# A nanobody against the POTRA domain of DivIB

Target, the POTRA domain of the cell division protein DivIB from *Bacillus selenitireducens*: STVGHVDVYGTDMVDEKWVVESSGLTDGVSMWSYPFHEAVEELMEHPVIVSVEAERNWPRSITLYVDEY

Starting nanobody (VHH), numbered sequentially rather than by an antibody scheme: QVQLQESGGGLVQAGGSLRLSCTTSGFTSSNDFLSWFRQAPGEEREFVGEIQWGSGETRYADSVKGRFTISRDNAKNTFYLQMNSLKTEDTAVYYCAREPGVLRVTRDNPAPDPWGQGTQVTVSS

Backbone model:
């Protein structure tokens, strides 16, 4: 199963496209245990982001909740 | 915090079989993935296979497909790697890992290490 849908919530200052691209959750990526851990930590390197919550909604959906300053 | 403990490693001849166990502490959600990785000396960790806990669906790296099987025992909070037709190139430290279905990371609370301590598997010719 591959990612069919990524929802991003909470971004205002950070570009939503940047969030998806930096996480690595792009078209054709497997929904199996893609390095979610590493993907979320990569997002946390952005100085405006306070926290990230990632939810894997099996079988094809991912939701990212981003908190900014 | 979930902790992981691998067991069942050892020395086995090529063509042989071995079963590894991974016991998790704490709650395992139906949204979680539990996986096996391996690492040979001087190499990066390599994906072996995983199970989607709720569905029971599994997948495997091409190098082990048809030879390795993952199963689970929900009552014991344990999942297994059955390794058949072992080859010398299967020699590695095997790690289990848990990828939660929901992961939250903050600046003060980075994501926990998803890895167990590892168990050595050595396949001799």
């Amino acid at each position: 199963s591959t990612v069919g849908h990524v929802d991003v919530y909470g971004t205002d200052m950070v570009d939503e496209k940047w969030v998806v691209e930096s996480s690595g959750l792009t078209d054709g990526v497997s929904m199996w245990s893609y390095p979610f851990h590493e993907a979320v930590e990569e997002l946390m390197e952005h100085p405006v982001i306070v926290s990230v919550e990632a939810e894997r909604n099996w079988p094809r959906s991912i939701t990212l909740y981003v908190d900014e300053y | 915090q979930v902790q992981l403990q691998e067991s069942g490693g050892g020395l086995v001849q090529a063509g042989g079989s071995l079963r590894l166990s991974c016991t998790t502490s704490g709650f395992t959600s139906s949204n979680d993935f539990l996986s096996w990785f391996r690492q040979a000396p001087g190499e990066e960790r390599e994906f072996v296979g995983e199970i989607q806990w709720g569905s029971g669906e599994t997948r495997y790296a091409d190098s082990v497909k048809g030879r390795f099987t993952i199963s689970r025992d929900n009552a014991k909070n344990t999942f297994y790697l059955q390794m058949n037709s072992l080859k010398t190139e299967d020699t590695a430290v095997y790690y289990c890992a848990r990828e939660p279905g929901v992961l939250r990371v903050t600046r003060d609370n980075p994501a926990p290490d998803p890895w167990g301590q590892g168990t050595q598997v050595t396949v001799s010719s």

The site on the target combines a strand (V50 to R56), a helix bearing F36, H37, V40 and M44, and loops that present W32 and W58. The binder's CDR3 pairs with the strand through backbone hydrogen bonds from G101, L103, V105 and R107, while CDR1 and CDR2 meet the tryptophans. All structures and binding effects here come from computation, not experiment.

Each mutant of the binder is compared with the parent sequence, the best design so far, and replaces it only if predicted to bind better.

## The tryptophan loops and the strand

I'd call F33->V/Q52->E/G101->S neutral for predicted binding. Binder F33 touches target W32, S33, R56 and W58, whereas the smaller valine reaches only W32. Binder E52 also loses target W58, but S101 preserves the backbone bond to target R56. New contacts, including binder N31 against target W58, may compensate. The parent sequence is unchanged.

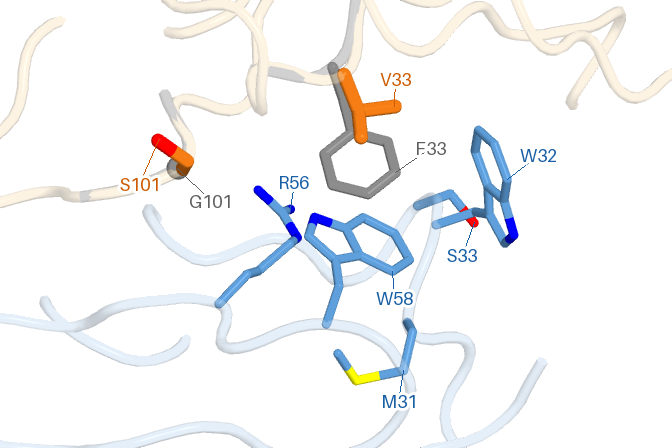
F33->V and G101->S near target W32, R56 and W58, with old side chains gray, new ones orange and target residues blue. Dashes in these pictures mark polar contacts in a single prediction; the text follows the consensus of the predictions, so the two can differ.

With P100->F/R104->H, the binder may well bind more avidly, according to the prediction. Histidine keeps the arginine's packing against target E53 but gives up a hydrogen bond to target S51 and a salt bridge to target D67. Binder F100 only grazes the target. Elsewhere, binder F37 gains target Y34 and binder L103 loses target H37. These contacts do not readily explain the gain. Both substitutions are carried forward.

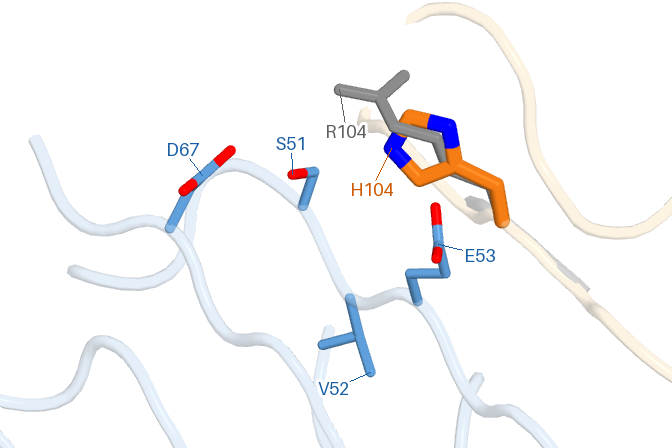
R104->H beside target S51, E53 and D67.

## CDR3 between strand and helix

If the binder is edited by L103->Y/T106->D, it is expected to bind more strongly. Residue 103 trades target V40 for F36 and H37, plausible partners for an aromatic ring, while residue 106 stays against target S51. Binder E99 also gains hydrogen bonds to the backbone of target F36 and H37. Closer engagement of the helix may help, though neither substitution is tested alone. This mutant becomes the parent sequence.

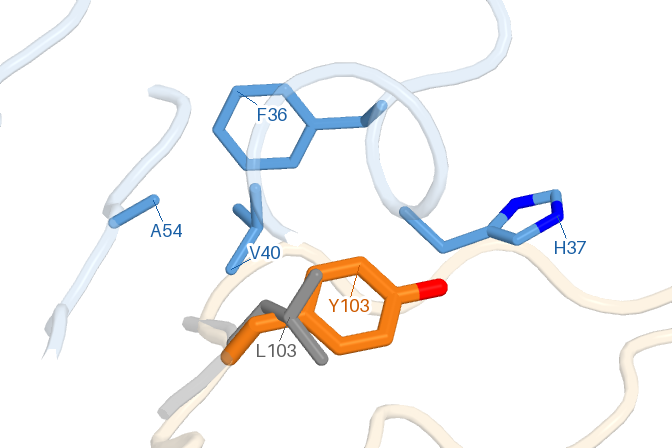
L103->Y among target F36, H37, V40 and A54.

R59->K/E99->D/V102->D is a large predicted loss for binding. In the parent sequence, R59 rests on target W32, E99 bonds to the helix, and V102 lies against target E55. The mutant cannot be placed reliably. Aspartate may be too short at 99, or be repelled by target E55 at 102.

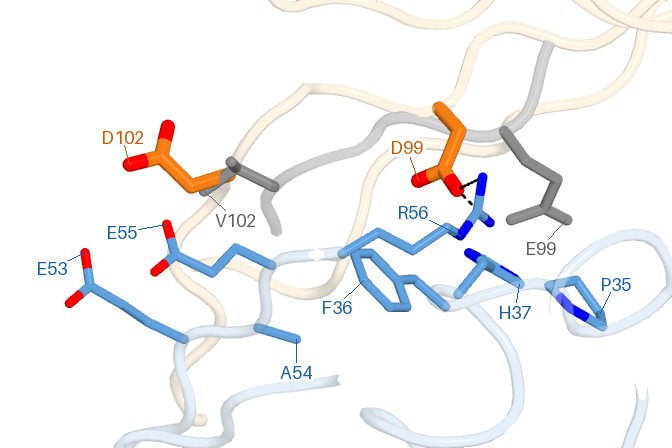
E99->D and V102->D near target F36, H37, E53 and E55.

With F33->V/E99->Q/Y103->L, the binder likely ranks above the parent sequence in predicted binding. Its V33 touches both target tryptophans, and L103 lies against target F36 and V40. Binder Q99 loses the glutamate's bonds to the helix, but the backbones of binder N31 and P112 gain hydrogen bonds to target W58 and H37, respectively. The benefit may lie in this redistribution, and all three substitutions are carried forward.

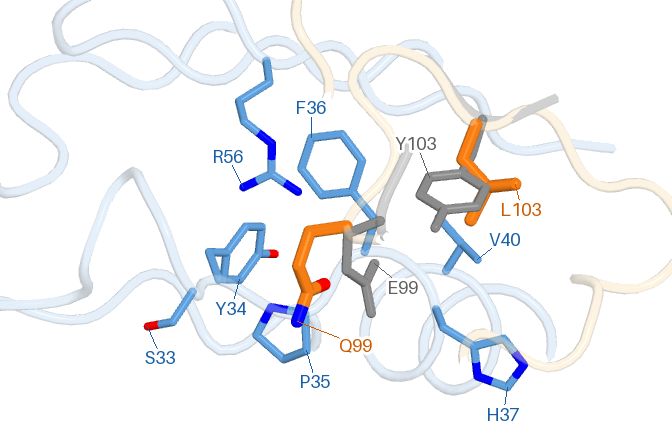
Y103->L and E99->Q near target P35, F36, H37 and V40.

Once G101->K/D106->N/R107->Q is introduced, the modelled interaction weakens sharply, and no dependable pose emerges. Binder R107 normally lies against target M44 and bonds to the backbone of target M44, H46 and I49. The shorter, neutral glutamine probably cannot reproduce this network, and lysine at 101 may disturb strand pairing.

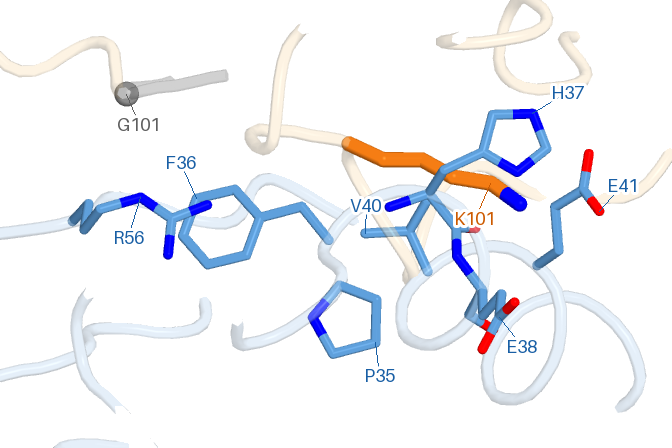
G101->K, with the mutant laid onto the earlier pose, near target F36, H37 and R56.

I'd call G101->Y/P114->L a heavy loser for predicted binding. Binder G101 ordinarily pairs with target R56, and P114 leans on target H37. With no trustworthy pose for the mutant, crowding at 101 and a less rigid loop at 114 are only possible explanations.

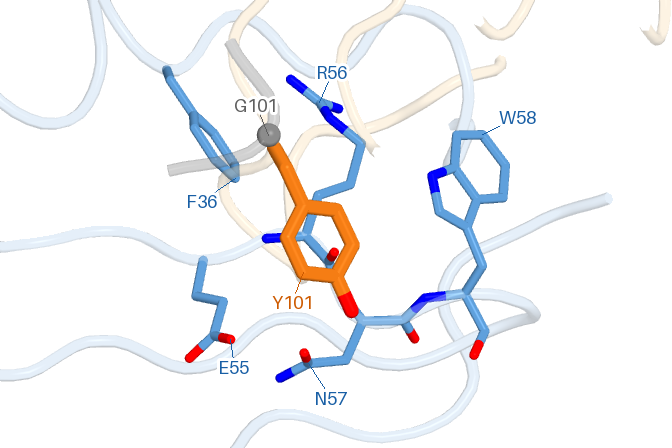
G101->Y, with the mutant laid onto the earlier pose, near target E55, R56 and W58.

With H104->M/A111->E, the binder is predicted to bind far less avidly. The parent sequence sets H104 against target E53 and A111 against target H37, but the mutant's placement is uncertain. A glutamate at 111 may sit poorly beside a helix that already carries target E41.

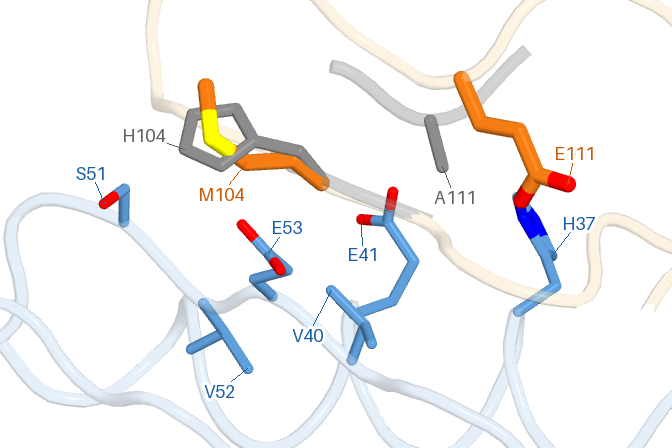
A111->E and H104->M near target H37, E41 and E53.

If the binder is edited by F100->I/L103->Y/H104->Y, it is expected to bind much less strongly. Yet Y103 adds a hydrogen bond to target H37, and Y104 adds packing against target S51. Residue 100 loses its backbone bond to target R56, although binder Q99 gains one. The contacts leave so large a loss unexplained: touching more of the target need not improve a design.

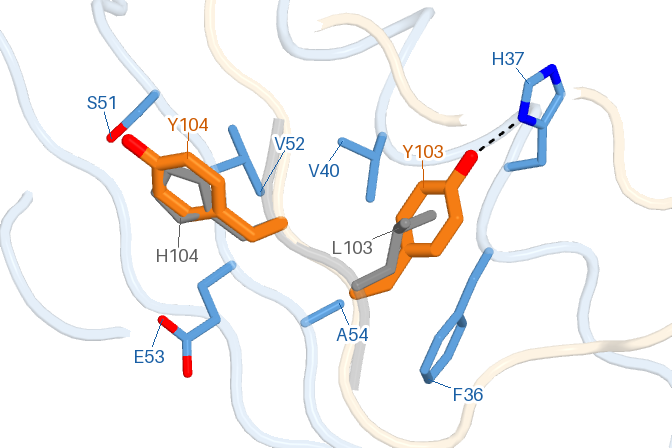
L103->Y and H104->Y beside target F36, H37, S51 and E53.

Q99->D/G101->S is a large loss for computed binding. Binder Q99 only brushes the target, D99 makes no lasting contact, and S101 keeps the backbone bond to target R56. The clearer change is in CDR1, where N31 loses its hold on target R56 and W58. Since serine at 101 also appears in the neutral mutant, aspartate is the likelier cause, though the backgrounds differ.

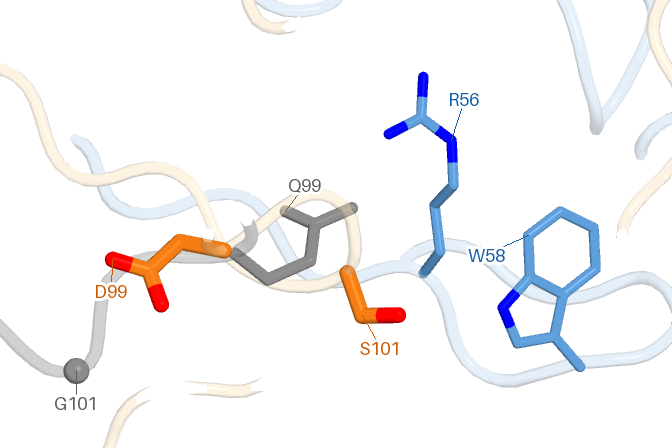
Q99->D and G101->S near target R56 and W58, with the old binder laid onto the new pose.

## Around the tryptophans and along CDR3

With V33->L/P112->N, the binder likely ranks far below the parent sequence in predicted binding. Its L33 retains both target tryptophans and adds target R56, while N112 keeps the backbone bond to target H37. The contacts offer no explanation, although proline at 112 may help hold CDR3 in shape.

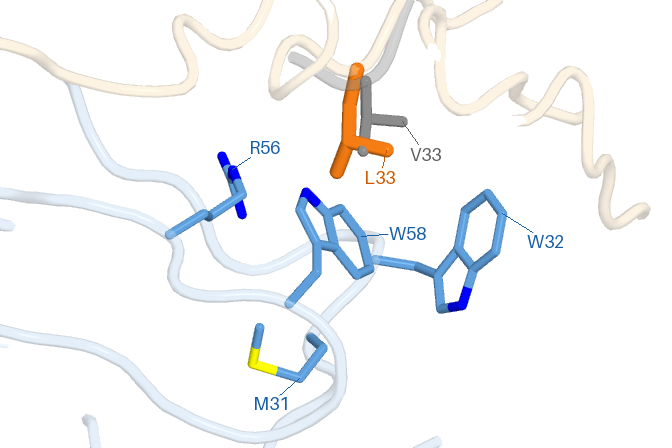
V33->L among target M31, W32, R56 and W58.

Once V33->E/L103->M is introduced, the computed interaction weakens greatly. Binder E33 gains a hydrogen bond to target W58, but binder N31 loses target R56 and W58, and M103 exchanges target V40 for H37. Placing a charge against the tryptophans may cost more in lost hydration than the new bond repays.

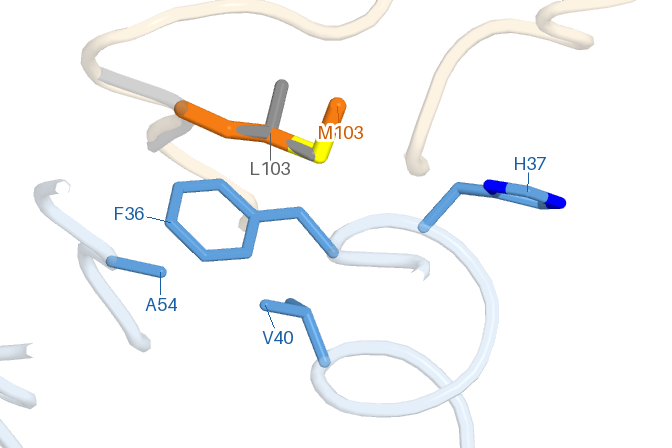
L103->M beside target F36, H37, V40 and A54.

I'd call R59->Y/P114->H a loser for predicted binding, by a wide margin. Binder H114 still meets target H37, but Y59 lacks the arginine's contact with target W32, and binder N31 loses its hydrogen bonds. Arginine often lies favorably against an indole ring, so removing it may contribute.

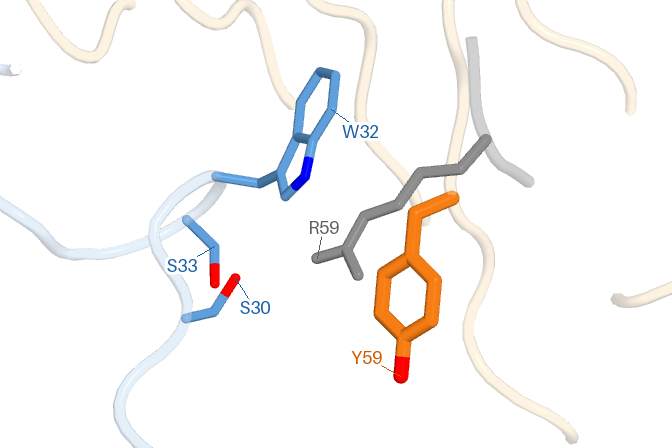
R59->Y near target S30, W32 and S33.

With S55->G/Q99->E/D106->S, the binder may well bind far less avidly, the prediction suggests. Binder position 55 makes no steady contact either way, and 106 stays against target S51. Binder E99 gains a salt bridge to target R56 and a bond to the backbone of target F36. However, binder L103 loses target V40 and P112 loses its bond to target H37, which may outweigh those gains.

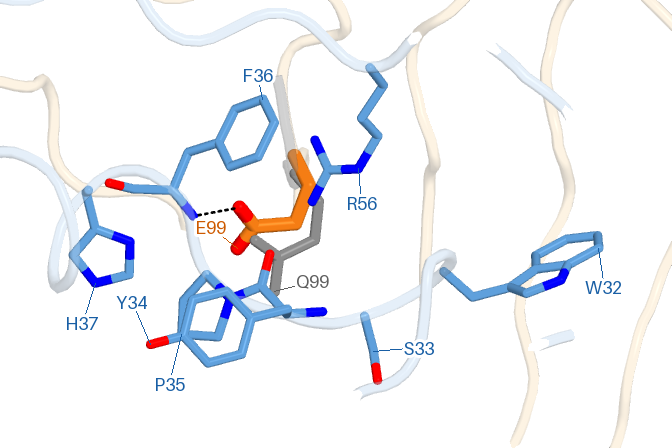
Q99->E near target P35, F36, H37 and R56.

If the binder is edited by E57->I/L103->F, it is expected to bind less strongly. Its I57 still touches target W32, and F103 extends its packing to target H37 and A54. Meanwhile, binder P112 and P114 both lose target H37, suggesting that the larger ring displaces the end of CDR3.

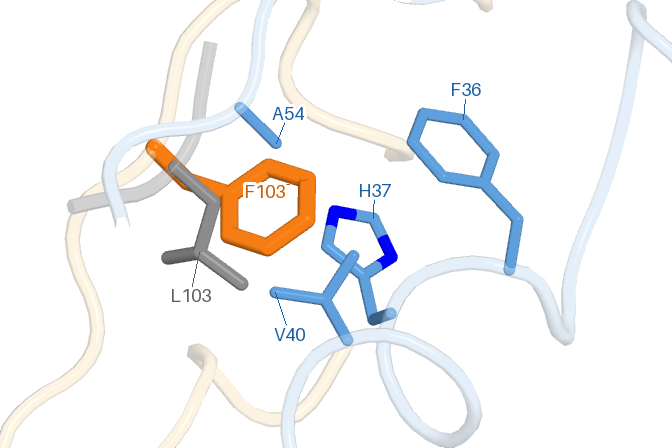
L103->F among target F36, H37, V40 and A54.

V33->F/H104->R is a large predicted loss for binding, although both substitutions restore starting residues. Binder F33 now loses target W32 and only skims W58, while binder N31 loses its contacts. Binder R104 touches target E53 without recovering its original salt bridge. What a residue can do evidently depends on the surrounding sequence.

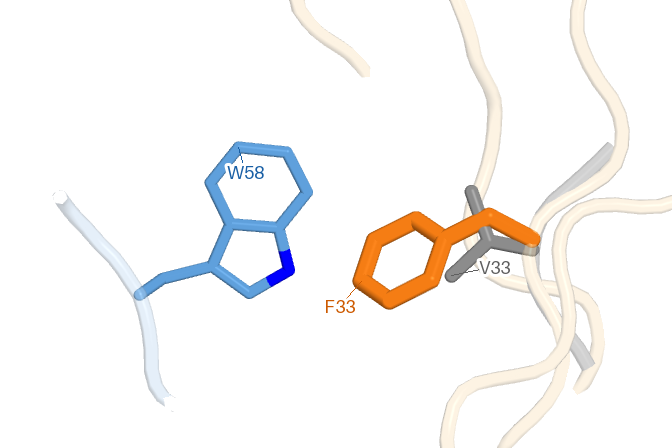
V33->F near target W58, with the old binder laid onto the new pose.

With Q52->K/F100->P, the binder likely ranks below the parent sequence in computed binding. Its K52 still touches both target tryptophans, and P100 keeps the backbone bond to target R56. Binder N31 loses its bond to that same residue, a possible but inconclusive explanation.

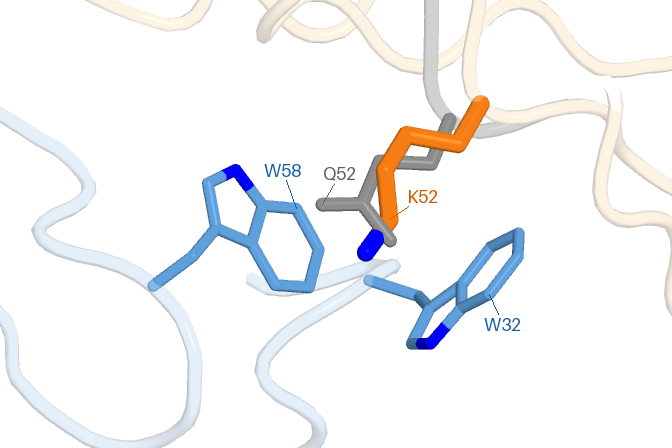
Q52->K beside target W32 and W58.

Once N31->L/V102->A/L103->N is introduced, the modelled interaction weakens severely, leaving no credible pose. Leucine cannot make the side-chain bond from binder N31 to target R56, alanine offers less surface to target E53 and E55, and polar asparagine is a poor match for target F36 and V40. Any of these could contribute.

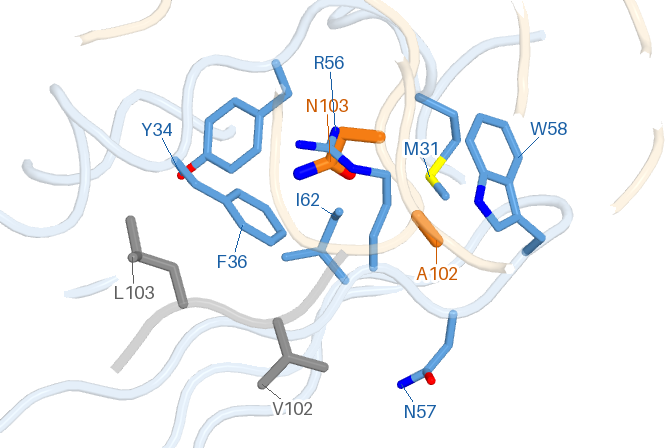
L103->N and V102->A, with the mutant laid onto the earlier pose, near target Y34, F36, R56 and W58.

I'd call R59->H/D106->E a loser for predicted binding. Both positions keep their partners, target W32 and S51, and binder R107 gains a hydrogen bond to target Y69. The cost may be indirect, since binder L103 loses target V40 and P112 loses its bond to target H37.

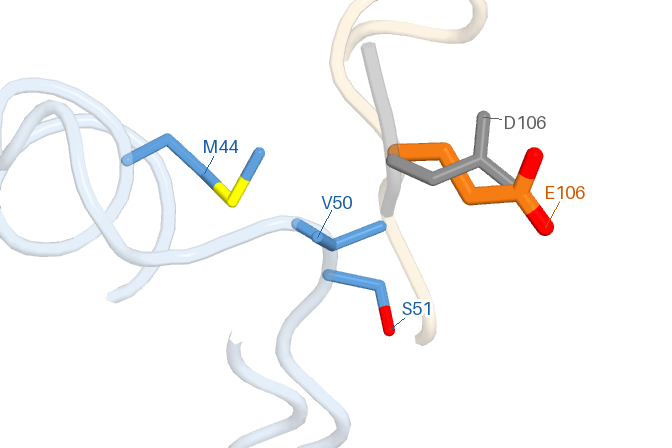
D106->E near target M44, V50 and S51.

## The interface as a whole

The best design carries F33->V/E99->Q/P100->F/R104->H/T106->D: QVQLQESGGGLVQAGGSLRLSCTTSGFTSSNDVLSWFRQAPGEEREFVGEIQWGSGETRYADSVKGRFTISRDNAKNTFYLQMNSLKTEDTAVYYCARQFGVLHVDRDNPAPDPWGQGTQVTVSS

It is predicted to bind far better than the starting nanobody, with moderate confidence in the modelled interface.

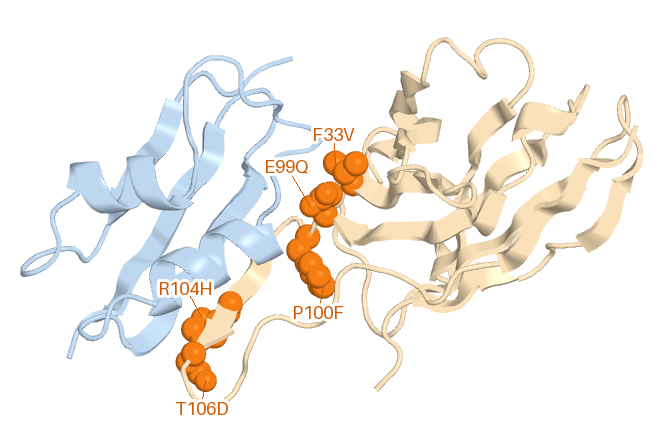
The final complex, with the target pale blue, the binder pale orange and side chains that differ from the start as orange spheres.

The predictions favor a CDR3 whose G101, L103, V105 and R107 pair with the backbone of target R56, A54, V52 and V50, respectively. Aliphatic side chains at binder 103 and 105 cover target F36, V40 and M44, although tyrosine at 103 also serves in one background. Arginine at 107 bonds to the target backbone around M44 to I49. Binder V102, H104 and D106 lie along the strand, and the compact A111, P112 and P114 meet target H37.

At target W32 and W58, the favored combination is a small hydrophobic valine at binder 33, supported by binder E50, Q52, E57 and R59, with binder N31 bonding to target R56 and W58.

Because the substitutions come in groups, individual preferences remain inferences. The predictions nevertheless disfavor mutants with aspartate at 99, bulky residues at 101, or replacements for R59, R107, P112 or P114. They also caution against gaining new contacts at the expense of the hydrogen bonds made by binder N31 and P112.